Nanobody variants against a YokE-like PH domain

The target was a YokE-like PH domain-containing protein from Bacillales, possibly a single domain of it. The site was a patch of β-strands and adjoining loops, mixing aromatic side chains with charged and polar ones. All structures and binding effects described here were computed, not measured.

Target sequence: MERLATQAYYKMLRKIEGIHMETIADERELVLYPDKIVTKYREFPLEKVFDLSYKKVGEMDGLLYLHTQQGVYPYTVKENPAAFIQAVKERI

Starting nanobody: QLQLVESGGGLVQAGGSMRLSCAASGSVSGYIMGWHRQAPGKQRELVAAIYGRKLIYDDSVKGRFTISRDNTKNTVYLQMNSLKVEDTAVYYCARSPVEEPDKTYWGQGTQVTVSS

Here is the predicted structure of the unmutated complex.
């Protein structure tokens, strides 16, 4: 399957090992294929995607919103997702 | 503030037709406008939505339901044909801004009951 574009996103996870608690950044990616967007736990057929939007939240972070038939999915991104958004918008 | 008022619900015989209207007190242009439904004991689910020129339907209603929009009247419609008993639910209109999805507004809902 041809990967047309990718966008890194992150989820902060808590790990508890004995008496220690750690917060780690789990790096993941959204991948654009010809007919869908794939994330770690979800696939979104492009025919079911309305739009993408981006809101800068902090100095280094932002939220990429994926608007779909199943709902709105937020993804925390550090790199400006403009190129990914443009690539998706050309196909929806 | 923004108001969404659904109308057109009621009792209809299976195989029949019904048209729902959602009148908004503000613009519907530029928003994701949707019809959702919630049957007793079930979660609310998207039935149909319109955004720009894009239309999306739940698979269970494709070919039977048609969503449309009149931007000059700030009104969204759901034409429901070939109604089935399983279409019985409260139908809600929703307006979702793309930039601020947590600011989705919901109507009060209108009951649709399909009798066999």
């Amino acid at each position: 399957m041809e990967r047309l574009a990718t966008q890194a996103y992150y989820k902060m996870l808590r790990k508890i090992e004995g008496i220690h608690m750690e917060t780690i950044a789990d790096e993941r990616e959204l991948v654009l294929y010809p007919d869908k967007i794939v994330t770690k736990y979800r696939e979104f057929p492009l025919e079911k995607v309305f739009d993408l939007s981006y809101k800068k939240v902090g100095e280094m972070d932002g939220l990429l919103y994926l608007h779909t038939q199943q709902g709105v999915y937020p993804y925390t991104v550090k790199e400006n997702p403009a190129a990914f958004i443009q690539a998706v918008k050309e196909r929806i | 503030q923004l108001q969404l008022v659904e109308s057109g619900g009621g009792l209809v015989q299976a195989g029949g037709s019904m048209r729902l209207s959602c009148a908004a007190s503000g613009s519907v242009s530029g928003y994701i406008m949707g019809w959702h439904r919630q049957a007793p004991g079930k979660q609310r689910e998207l039935v149909a939505a319109i955004y720009g020129r894009k239309l999306i339907y739940d698979d269970s209603v494709k070919g039977r339901f048609t969503i449309s929009r009149d931007n000059t009247k700030n009104t969204v419609y759901l034409q429901m044909n070939s109604l089935k008993v399983e279409d019985t639910a409260v139908y809600y209109c929703a307006r979702s801004p793309v930039e601020e999805p947590d600011k989705t507004y919901w109507g009060q809902g209108t009951q649709v009951t399909v009798s066999s």

Numbering runs sequentially along each chain, without an antibody scheme, and all mutations were in the binder. At the start, binder Ile32 in CDR1 and Ala49, Tyr51 and Ile56 in CDR2 surrounded target Phe50. In CDR3, Val98 and Pro101 lay against target His67. From the framework, Leu46 met target Gln69, and Asp59 formed a salt bridge with target Lys48. Each variant was compared with the parent sequence, meaning the best design up to that point.

The first variant combined Tyr57→Phe with Pro101→Leu and was predicted to be a worse binder. Tyr57 in CDR2 had only grazed target Gln69, whereas Pro101 had rested against target Tyr65, His67 and Val72. The variant could not be placed reliably, but losing the compact, rigid proline seemed the likelier cost.

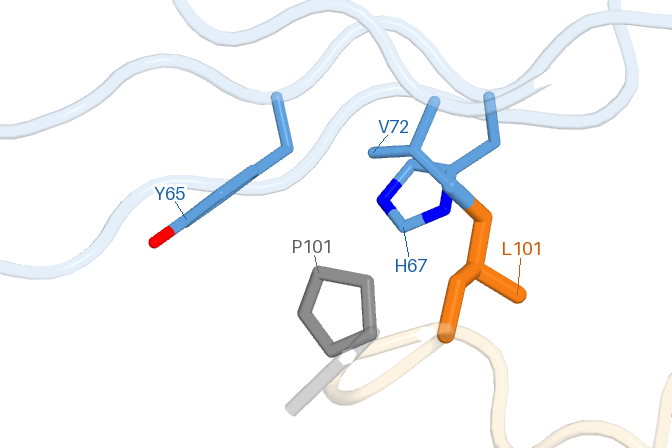
Pro101→Leu beside target Tyr65, His67 and Val72, with the old side chain gray, the new one orange and target residues blue. Here and below, any dashes link polar atoms that lie close in one sampled model; the text goes by what most predictions agree on, which may be fewer bonds.

Versus the parent sequence, the variant with Tyr57→Phe and Glu99→Ser was predicted to bind about equally well, and it was not kept. Glu99 in CDR3 had only brushed target Ser53, so both positions were peripheral. The new contacts were uncertain, but the result pointed further toward Pro101→Leu as the earlier liability.

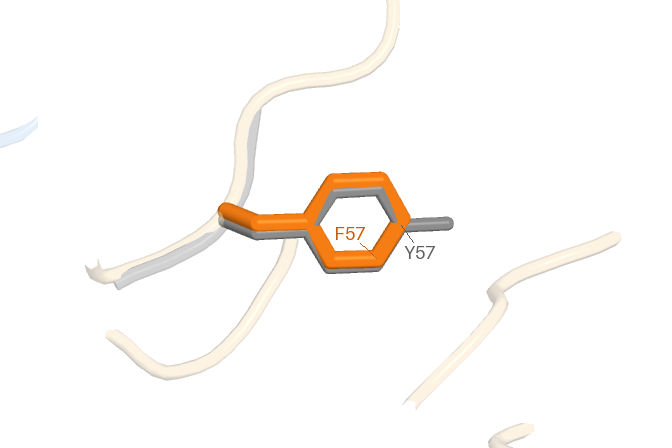
Tyr57→Phe, with no target residue close enough to be drawn.

Modelling suggested that Tyr51→Gly with Lys54→Ile hindered recognition of the target. Tyr51 had leaned on target Phe50 and Asp51 and hydrogen-bonded to the latter, while Lys54 had bonded to the backbone of target Leu46 and Val49. No dependable pose emerged, but neither new side chain can form hydrogen bonds, and glycine also gives up the ring.

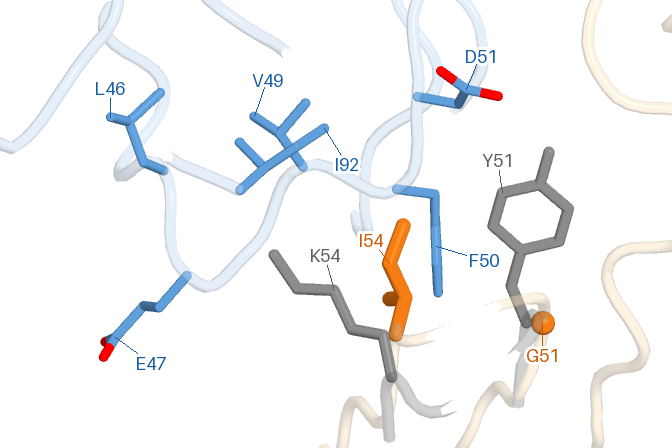
Tyr51→Gly and Lys54→Ile laid onto the parent's pose, near target Leu46, Val49, Phe50 and Asp51.

Tyr51→Val with Ile56→Lys was computed to reduce affinity. Valine lacks the tyrosine's reach and hydroxyl, and lysine put a positive charge where Ile56 had touched target Lys48, Phe50 and Gln69. Lost packing or repulsion from target Lys48 could have been responsible, though the complex was too uncertain to tell.

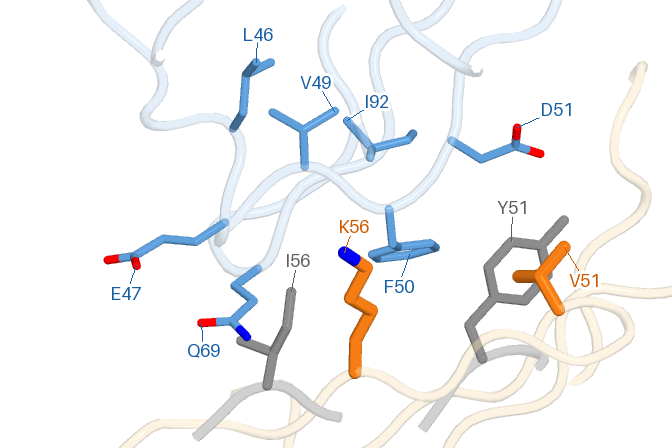
Tyr51→Val and Ile56→Lys, with target residues including Phe50, Asp51 and Gln69.

The variant carrying Ile32→Phe and Val98→Ser was judged worse in predicted binding. Ile32 had fitted against target Phe50 and His67, and Val98 had touched His67 while its backbone bonded to target Ser53 and His67. Phenylalanine may have crowded the first spot, or serine offered too little nonpolar surface at the second, but there was no trustworthy structure to check.

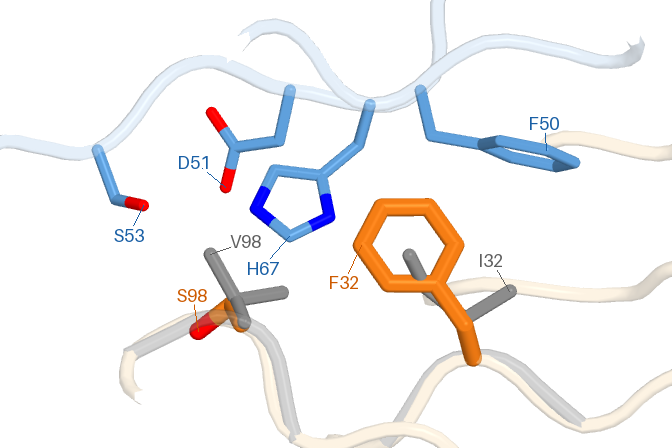
Ile32→Phe and Val98→Ser laid onto the parent's pose, with target Phe50, Asp51, Ser53 and His67.

Ile56→Phe with Tyr57→Phe gave a far better predicted binder, which became the parent sequence. Phe56 lay along target Lys48, Val49 and Phe50, exchanging the isoleucine's Gln69 contact for Val49, and the backbone of Phe57 now hydrogen-bonded to target Gln69. The broad ring at 56 plausibly covered this stretch better. The gain came despite the loss of the binder's Asp59 salt bridge and its Lys54 bond to target Leu46.

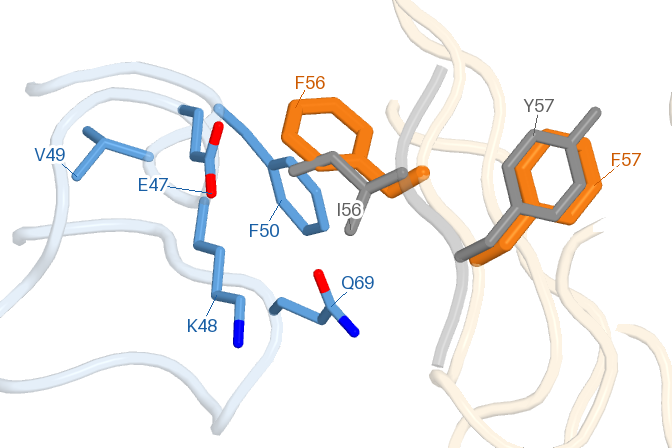
Ile56→Phe and Tyr57→Phe, with target Glu47, Lys48, Val49, Phe50 and Gln69.

Against this new parent, the variant with Phe56→Ile and Glu99→Leu was expected to be the weaker binder. Leu99, like the glutamate, hardly reached target Ser53, while Ile56 gave up target Val49 for Gln69. Both lost polar links returned, and binder Lys54 also met target Glu47, suggesting that these were worth less than the ring at 56.

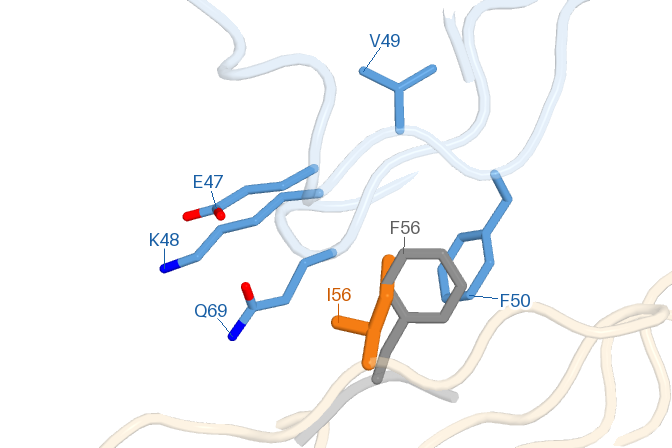
Phe56→Ile, with target Glu47, Lys48, Val49, Phe50 and Gln69.

The calculations indicated that Ala49→Gly impaired recognition. The alanine methyl had sat against target Phe50, and glycine kept no steady contact. Binder Phe56 picked up target Gln69, but this apparently did not make up for the missing methyl or a looser backbone.

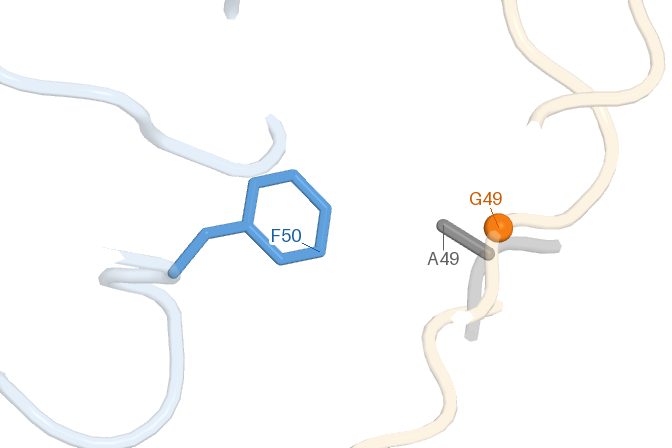
Ala49→Gly beside target Phe50.

Ile32→Tyr with Pro101→Tyr sharply reduced the computed affinity and left no credible pose. Large rings replaced compact residues that had both touched target His67. Crowding was a reasonable guess, consistent with the earlier phenylalanine at 32 and leucine at 101, though neither position was changed alone.

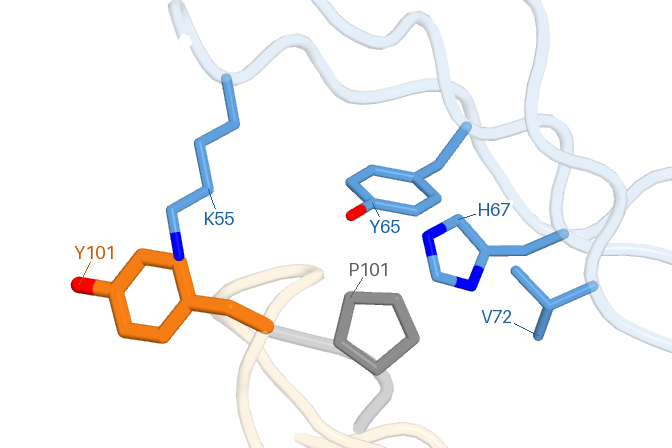
Pro101→Tyr laid onto the parent's pose, with target Lys55, Tyr65, His67 and Val72.

When Val98→Ala was set against the parent sequence, its predicted binding was far worse. Valine had nestled against target Asp51 and His67, with backbone hydrogen bonds to Ser53 and His67, and the alanine variant had no well-defined placement. Since alanine retains those backbone groups, the branched side chain probably supplied packing and held the loop in position.

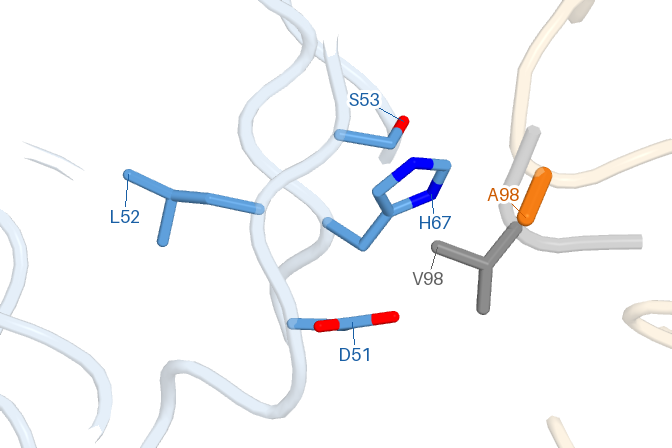
Val98→Ala, with target Asp51, Leu52, Ser53 and His67.

Phe56→Val with Val98→Asn was modelled as a far worse binder, with no reliable geometry. One mutation shrank the side chain covering target Lys48 to Phe50, and the other put a polar amide where valine had met target Asp51 and His67. Both may have cost nonpolar contact.

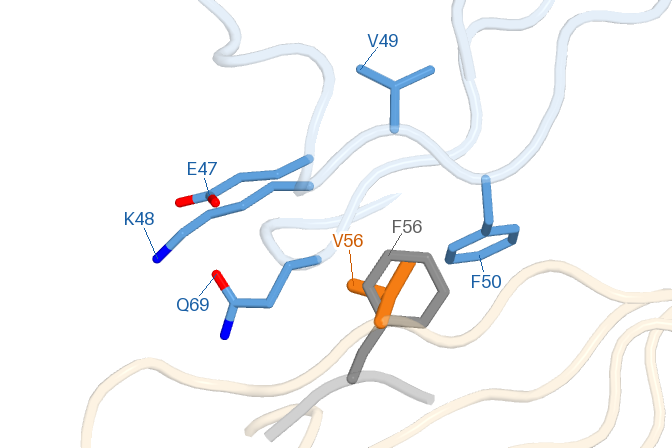
Phe56→Val, with target Glu47, Lys48, Val49, Phe50 and Gln69.

Relative to the parent sequence, Phe56→Asp was predicted to bind much more weakly. Its contacts could not be established, but a short carboxylate is costly to bury and seemed a poor substitute for a ring against target Val49 and Phe50, even with target Lys48 nearby.

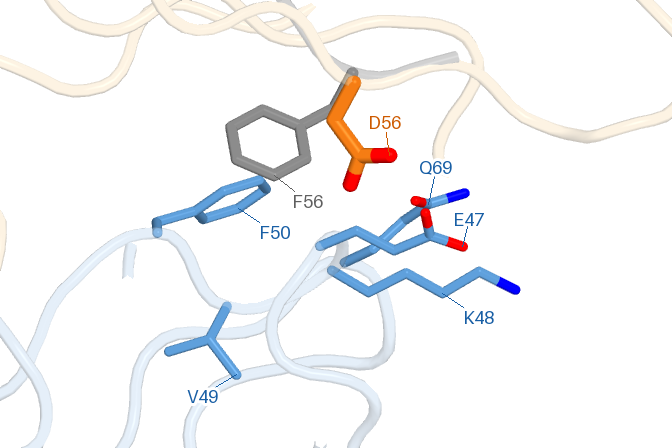
Phe56→Asp laid onto the parent's pose, with target Glu47, Lys48, Val49, Phe50 and Gln69.

Modelling suggested that Pro97→Ser in CDR3 greatly enhanced recognition, and this variant became the parent sequence. Proline and serine alike only skimmed target His67, so direct contact did not explain the gain. Binder Phe56 added target Glu47 and Gln69, while target His67 lost its packing with binder Ile32 and Pro101 and its bond to the Val98 backbone. Releasing the proline's constraint may have let the binder settle differently.

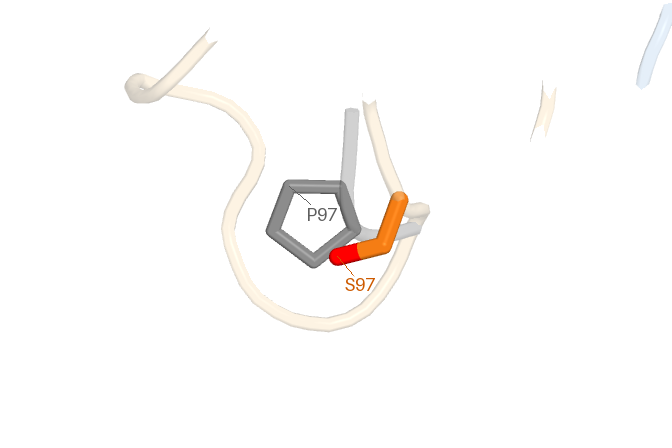
Pro97→Ser, with no target residue close enough to be drawn.

On this background, Phe56→Ile lowered the predicted affinity. Isoleucine kept target Lys48, Val49, Phe50 and Gln69 but no longer reached Glu47. Binder Lys54 left target Ile92 and bonded to the backbone of target Leu46 and Val49, and the Phe57 backbone gained a bond to target Lys48. This single mutation isolated the preference for phenylalanine, whose wider coverage apparently outweighed the added hydrogen bonds.

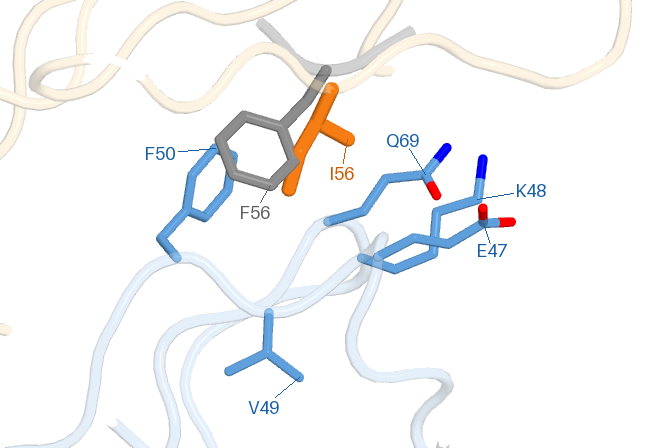
Phe56→Ile beside target Glu47, Lys48, Val49, Phe50 and Gln69.

The variant with Lys54→Trp and Phe57→Asn was judged far worse in computed binding. Lys54 had rested on target Ile92, and the Phe57 backbone had bonded to target Gln69. Without a convincing pose, excess bulk at 54 could not be distinguished from loss of the ring at 57.

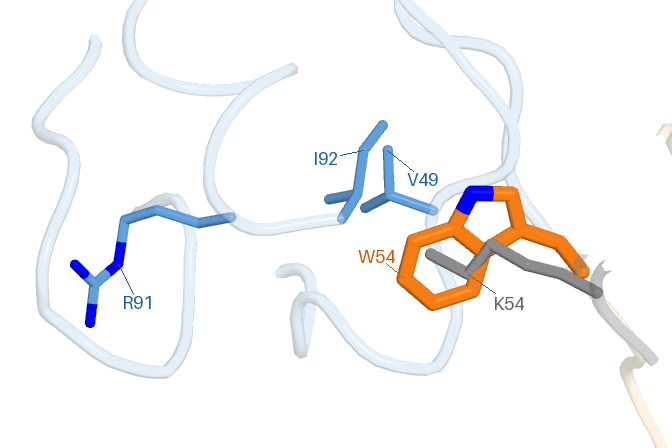
Lys54→Trp laid onto the parent's pose, with target Val49, Arg91 and Ile92.

Phe57→His gave a far worse predicted binder. The backbone bond to target Gln69 disappeared, His57 held no lasting contact, and neighbouring Phe56 lost target Glu47 and Val49. The phenylalanine at 57 probably acted indirectly, supporting CDR2 in a way the smaller, more polar ring could not.

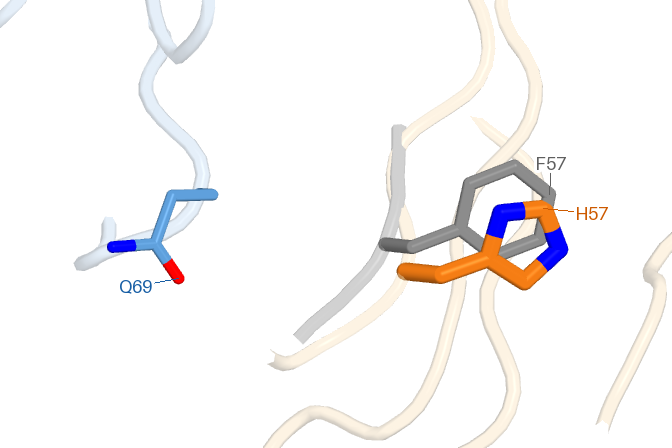
Phe57→His beside target Gln69.

The best design overall carried Ile56→Phe, Tyr57→Phe and Pro97→Ser. It was predicted to bind far better than the start, with moderate confidence in its modelled interface.

Final sequence: QLQLVESGGGLVQAGGSMRLSCAASGSVSGYIMGWHRQAPGKQRELVAAIYGRKLFFDDSVKGRFTISRDNTKNTVYLQMNSLKVEDTAVYYCARSSVEEPDKTYWGQGTQVTVSS

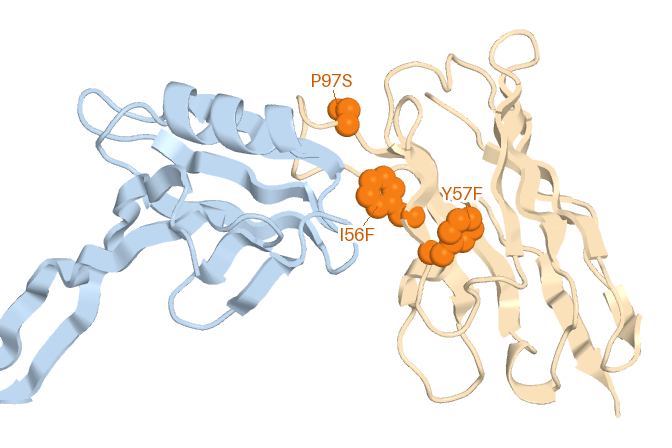
The final complex, with the target pale blue, the binder pale orange and the side chains that differ from the start as orange spheres.

For this target, the predictions favored close nonpolar packing around Phe50 and the loop before it. On the binder, that meant an aromatic Phe56 and the methyl of Ala49, alongside Ile32 and a Tyr51 that also hydrogen-bonded to target Asp51. Binder Phe57 engaged target Gln69 through its backbone, and framework Leu46 touched the same residue. In CDR3 they favored serine over proline at 97, a branched Val98 against target Asp51, Ser53 and His67, and probably a compact Pro101 against target Tyr65.

The predictions disfavored smaller or charged residues at binder position 56, histidine at 57 and trimming of 49 or 98. On the weaker evidence of paired mutations, they also argued against added bulk at 32 or 101, polar residues at 98 and replacing Tyr51 or Lys54. Extra hydrogen bonds or a salt bridge nearby did not compensate for giving up the ring at 56.